Fitting a minibinder to a four-helix bundle

How can a binder cover the nonpolar parts of a helical surface without stranding the charged groups around them? The target here, a four-helix bundle protein from Lacipirellulaceae, poses that problem with a face that mixes small, greasy and charged residues. The binder has 67 residues and meets it with two helices.

Target: MASSHEDLEVWQLGIDLVDAVYDVCLSMPAAERFGLISQMQRASVSVPANIAEGCGRGSTKDLLRHLAISQGSLAELRTLLLIVQRRNFVAAEELEPVDALASRVGRLLVGLQRSLRKKLE

Starting binder: MLEGLTRRERREAERREEYEEKKRRLIDFLRDMIKEAEYLKEKGLISEEEFRERISRYSRFIRFLEA

Structure prediction before any mutation:
Amino acid sequence: MASSHEDLEVWQLGIDLVDAVYDVCLSMPAAERFGLISQMQRASVSVPANIAEGCGRGSTKDLLRHLAISQGSLAELRTLLLIVQRRNFVAAEELEPVDALASRVGRLLVGLQRSLRKKLE
Amino acid sequence: MLEGLTRRERREAERREEYEEKKRRLIDFLRDMIKEAEYLKEKGLISEEEFRERISRYSRFIRFLEA
Repeated sequence: MASSHEDLEVWQLGIDLVDAVYDVCLSMPAAERFGLISQMQRASVSVPANIAEGCGRGSTKDLLRHLAISQGSLAELRTLLLIVQRRNFVAAEELEPVDALASRVGRLLVGLQRSLRKKLE
Repeated sequence: MLEGLTRRERREAERREEYEEKKRRLIDFLRDMIKEAEYLKEKGLISEEEFRERISRYSRFIRFLEA
């Protein structure tokens, strides 16, 4: 039976976010392969990976700790996307779907975090 | 100030405004993450070392974005 993280909307959208980041990276200059491209891909994968890791640990405290890591990776990714936009490496219209996914994942992470914090009251 | 702008210049101004809005939202998100790190430290869920690393990282992102 699939683990509980596979049923979480935030994990599912995190996977979609990875796909969207990899797609955007195809439009970026090859010179960024070991620069921004590498950093964006690593940060994007870290988001759903840490959600899954937290869920696998089996405690609310461990899940909260890993969600904070996912949030940090998401913040890094969103910063890199702003750099990509500022440098005009990718058209703003092409970045819009990725930015929307990142924002939605961020909101879901905050919501899950708040729910878990209430459990520890 | 927007008077006399060409269509291209107007489009560029709109994109710059969109960029600034995304930046503001990201700074707010980072500030919330600092508050969360404080909460986790207060609850003993992260070490002092991990707390300092997270605060340092988020503060660097904010300084970069505000520069």

All structures and outcomes below come from computer models, and none has been checked by experiment. Substitutions are always in the binder, and each design is compared with its parent, the best design up to that point.

What does L45V do in the loop between the binder's helices? It is predicted to strengthen binding. Leucine rests against target K61, while valine also meets R65, perhaps because its compact shape fits the nonpolar stems of both side chains. This design becomes the parent.

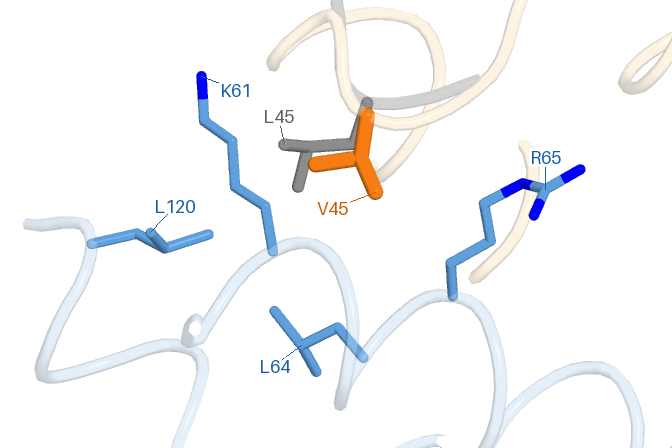
L45V beside target K61, L64 and R65, with the old side chain gray, the new one orange and target residues blue. The close-ups each come from a single predicted structure, whose polar contacts are dashed; some don't hold up in repeat predictions, and the text doesn't count them.

How does K23R/L30M/E36K/L40H in the first helix fare? Predicted binding weakens greatly, and the model cannot place the binder reliably. In the parent, E36 pairs with target R117, while L30 and L40 cover target A75 and L64. Charge repulsion and a more polar residue at 40 are plausible causes, but cannot be separated. The parent stays.

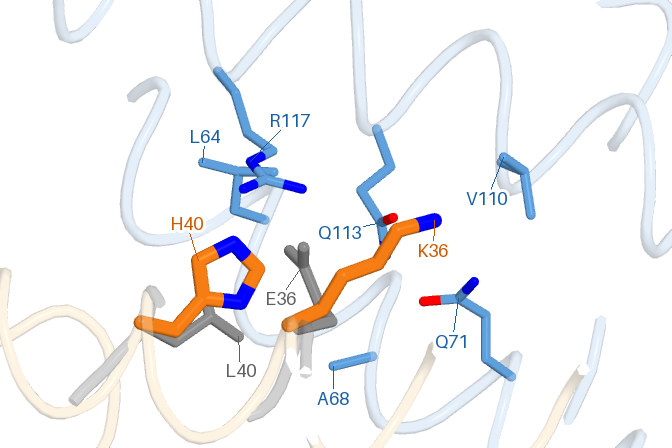
E36K and L40H, overlaid on the parent's pose, near target L64, Q113 and R117.

What about R54F in the second helix? The model predicts stronger binding. Arginine only skims target R65, A68 and I69, whereas phenylalanine settles onto A68 and I69, a nonpolar patch that seems to suit a ring better than a charge. Binder R57 and F61 also gain contacts. F54 is carried forward.

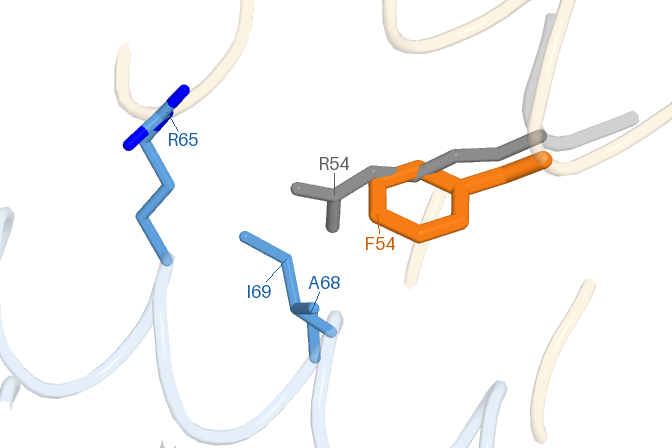
R54F beside target R65, A68 and I69.

What follows from L26E/L40F/F54R/F61W? Binding is predicted to weaken sharply. E26 forms a salt bridge with target R78, F40 reaches more surface, and W61 keeps the old contacts. However, R54 gives up the packing on target A68 and I69, which probably contributes, and other binder residues lose contacts too. The design is dropped.

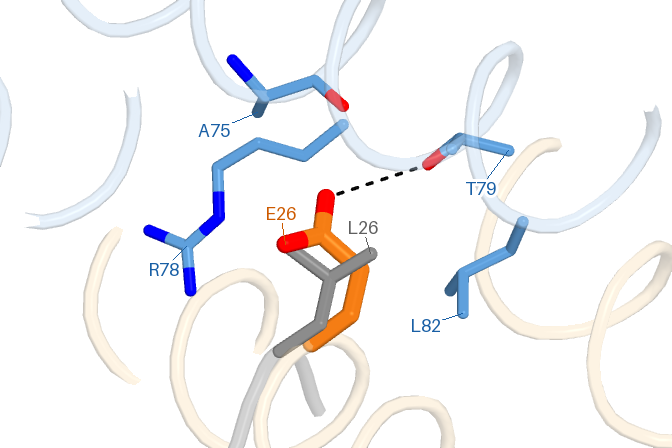
L26E among target R78, T79 and L82.

How does K23A/E36D/R57M compare? It is predicted to strengthen binding and becomes the parent. The contacts do little to explain this: position 23 still grazes target L82, D36 keeps the salt bridge to R117, and M57 lies over G72 as arginine did. Methionine may suit that exposed backbone better, but its effect is not isolated.

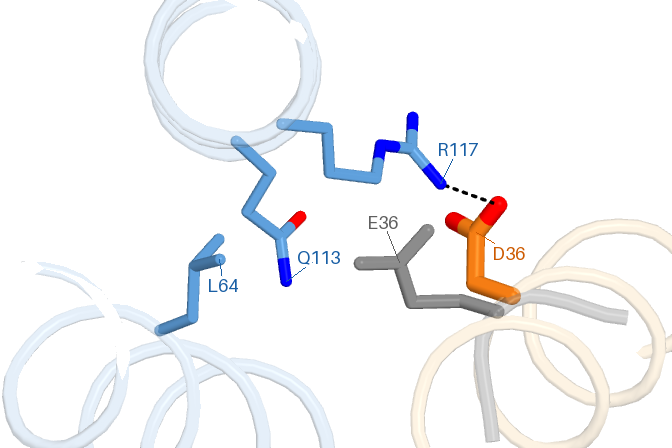
E36D near target Q113 and R117.

What happens with F54S? Predicted binding weakens. Serine is too short to keep hold of target A68 and I69, which suggests that nonpolar bulk matters here, beyond simply removing arginine's charge. F54 stays.

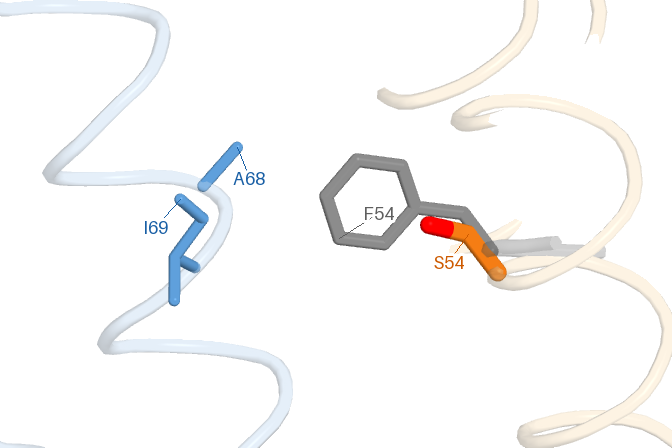
F54S opposite target A68 and I69.

And F29P/Y39R/L65I? Binding is predicted to be far weaker, with no dependable docked structure. In the parent, F29 touches target Q71, Y39 lies against R117, and L65 brushes L82. Proline may disrupt the first helix, and R39 would face another positive charge. The parent is retained.

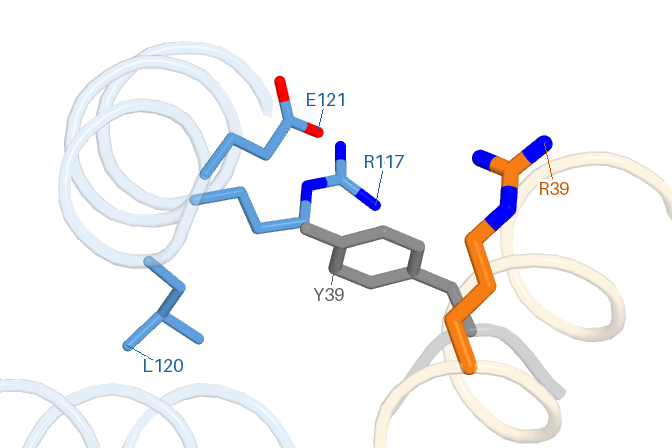
Y39R, overlaid on the parent's pose, near target R117, L120 and E121.

What is the effect of K22F in the first helix? It is predicted to weaken binding greatly. Lysine lies along target L82, hydrogen-bonds to Q85 and pairs with D99. Phenylalanine keeps the L82 contact but presses an uncharged ring against D99, so the lost polar bonds are the likely cause. K22 is kept.

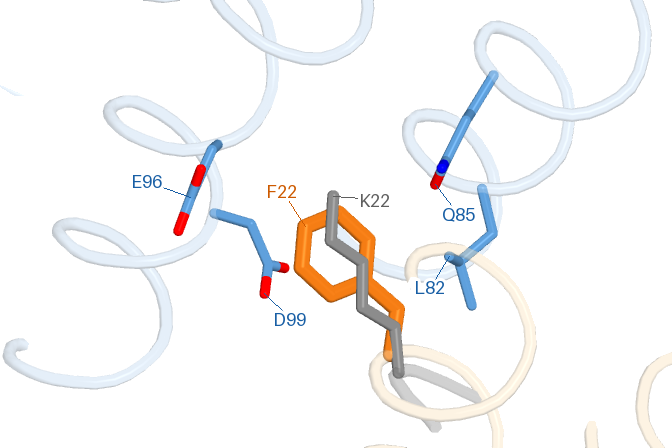
K22F among target L82, Q85, E96 and D99.

Does R15D, earlier in that helix, make a difference? Predicted binding is essentially unchanged. Arginine only grazes target Q85 and N88, and aspartate grazes Q85 and A92, so there seems little to lose in this parent. R15 remains.

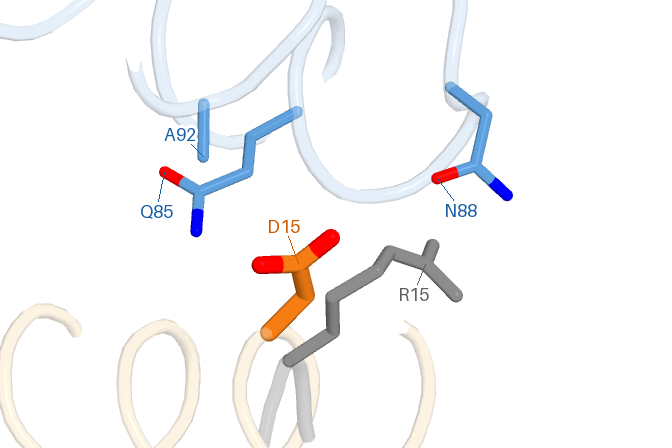
R15D near target Q85, N88 and A92.

What does E18Y do one turn along? The model predicts about the same binding. Tyrosine rests on target Q85 and hydrogen-bonds to E96, where glutamate had little contact. Binder R15 gains a bond to Q85 as K22 loses one, so gains and losses may cancel. The parent is unchanged.

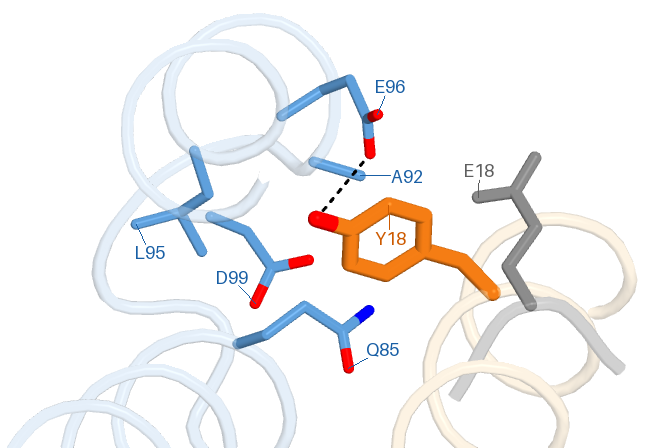
E18Y beside target Q85, A92 and E96.

How does K43E/F54A/M57H/F64R turn out? A large weakening of binding is predicted. E43 keeps a backbone hydrogen bond with target K61, and H57 shifts from G72 to E76. A54 loses target A68 and I69, while R64 no longer covers T79 and I83. Uncovering both patches is a likely explanation, and the design is discarded.

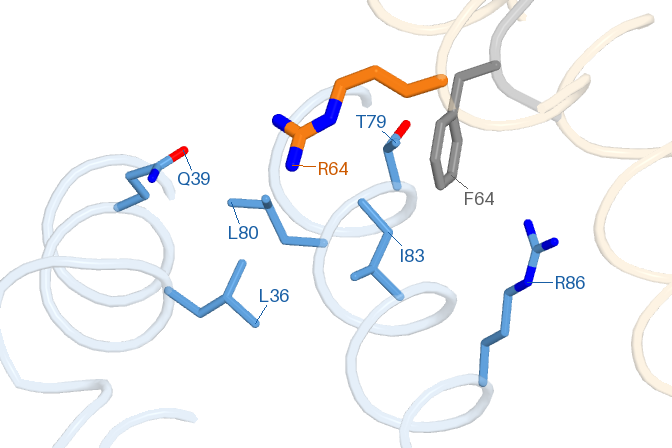
F64R near target T79, I83 and R86.

What comes of Y39D, late in the first helix? Binding is predicted to stay about level. Tyrosine's packing against target R117 gives way to a salt bridge, and binder L40 also meets R117. Either a ring or an acid appears acceptable here. Y39 stays.

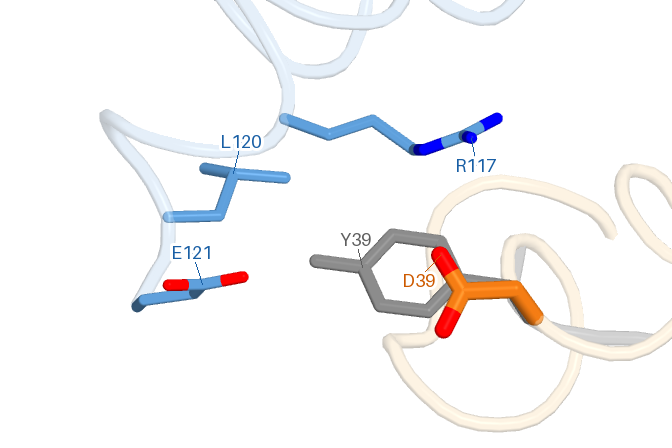
Y39D beside target R117, L120 and E121.

What does E18Y/D36I/K43Y/F64I do? It is predicted to strengthen binding. Y18 lies on target Q85 and A92 and bonds to E96, while Y43 adds packing on L120 and E121. I36 gives up the R117 salt bridge, and I64 still covers T79 and I83. Binder R15 now engages Q85 and N88. Wider coverage may explain the gain, though E18Y alone was neutral and no substitution can take sole credit. This becomes the parent.

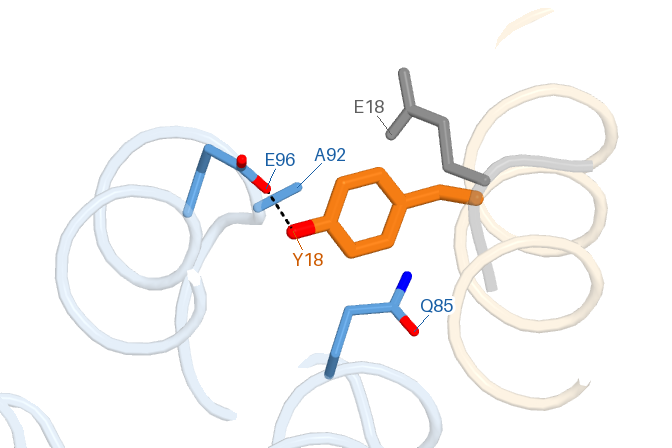
E18Y beside target Q85, A92 and E96.

What about Y18H/L26A/I36V/Y43F? Predicted binding weakens. H18 loses the bond to target E96, A26 no longer reaches R78, and F43 keeps L120 but loses E121. V36 does meet Q113, yet the smaller side chains probably cover too little overall. The design is set aside.

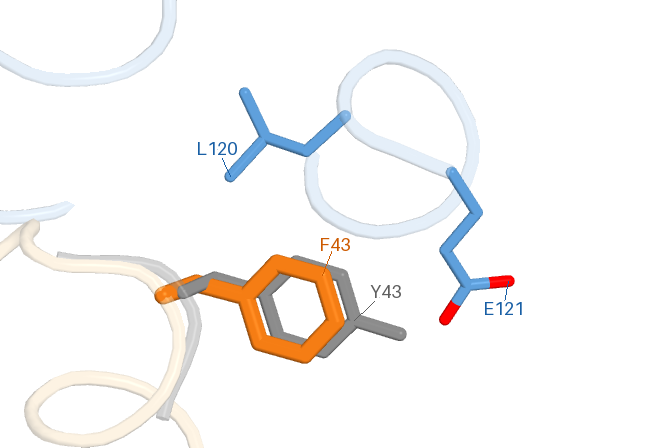
Y43F beside target L120 and E121.

Does R25E in the first helix matter? No appreciable change in binding is predicted. Neither residue makes lasting contact with the target, and the shifts elsewhere, including lost bonds to target E96, have little net effect. R25 is retained.

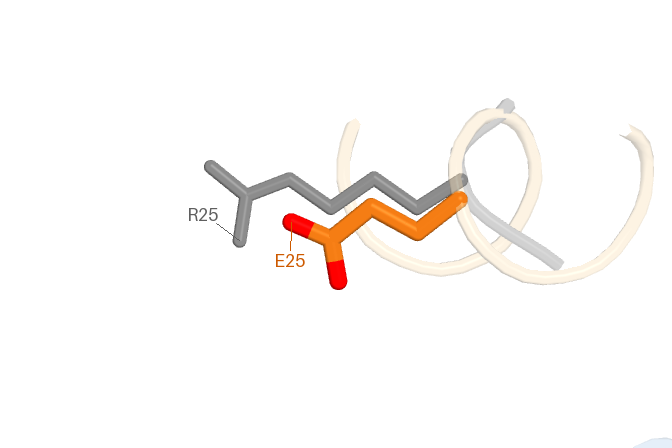
R25E, with no target residue close enough to be drawn.

What does R15D do in the present parent? Here it is predicted to weaken binding greatly. Arginine now makes a backbone hydrogen bond with target Q85 and lies against N88, and aspartate loses both. The same substitution was neutral earlier, so its cost appears to depend on the surrounding design. R15 stays.

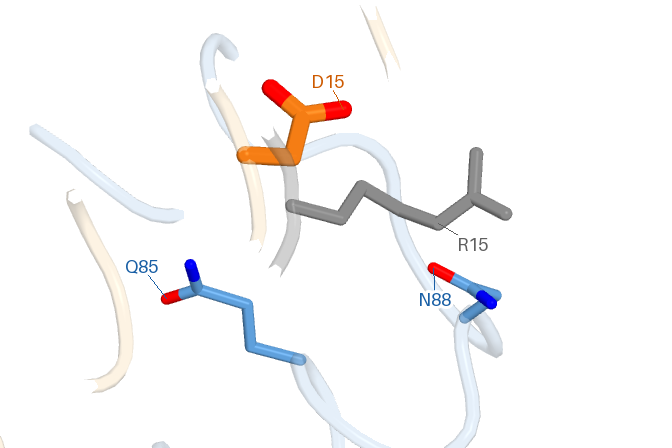
R15D near target Q85 and N88.

How does M1G/R15E/L26V/F29W compare? Predicted binding hardly changes. Position 1 stays clear of the target, and E15 loses arginine's contacts. V26 touches target R78 and L82, while W29 trades V110 for L74, A75 and R78 and keeps G106. That packing may offset the loss at 15, though this is not tested separately. The parent stands.

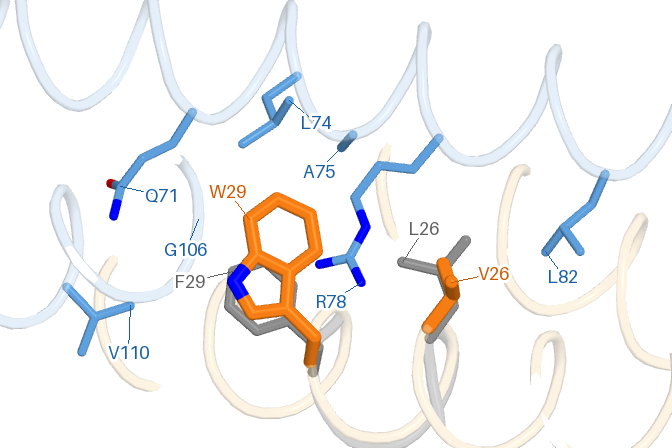
F29W and L26V among target L74, A75, R78, L82 and G106.

What does Y19F do in the first helix? The model predicts much the same binding. Phenylalanine loses the hydrogen bond to target R86 but still lies against L82 and R86, suggesting that the hydroxyl adds little. Y19 is kept.

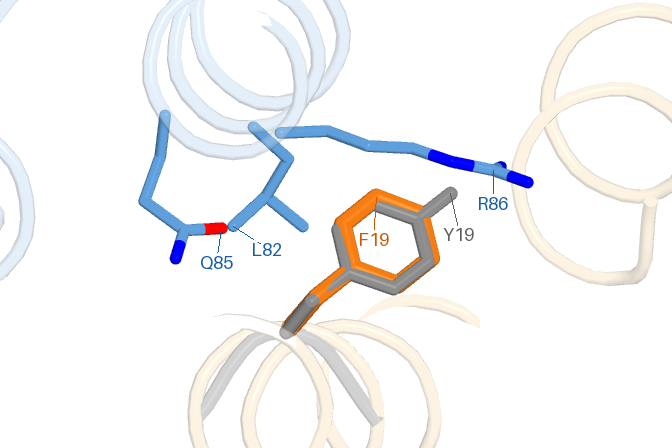
Y19F beside target L82, Q85 and R86.

The best design overall differs from the start by E18Y/K23A/E36I/K43Y/L45V/R54F/R57M/F64I. It is predicted to bind far more strongly, and its interface is modelled with confidence.

Final binder: MLEGLTRRERREAERREYYEEKARRLIDFLRDMIKIAEYLKEYGVISEEEFREFISMYSRFIRILEA

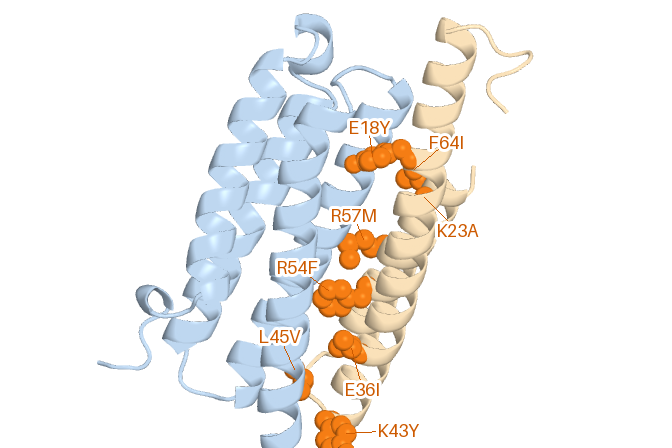
The final complex, with the target pale blue, the binder pale orange and side chains that differ from the start as orange spheres.

What does this target want from a binder? The predictions most clearly favor a large nonpolar side chain at binder 54 over target A68 and I69, a lysine at binder 22 to meet target E96 and D99, and a compact valine at binder 45 against target K61 and R65. Arginine at binder 15 is favored once it engages target Q85 and N88.

With less direct evidence, they favor nonpolar residues at binder 26, 29, 57, 61 and 64 along the middle of the site, and tyrosines at binder 18 and 43 toward its ends. Binder 19, 25 and 39 tolerate the single substitutions tried.

The predictions argue against a small or charged residue at binder 54 and a phenylalanine at 22. Proline within the first helix and positive charges facing target R117 are also suspect, though these appear only alongside other substitutions.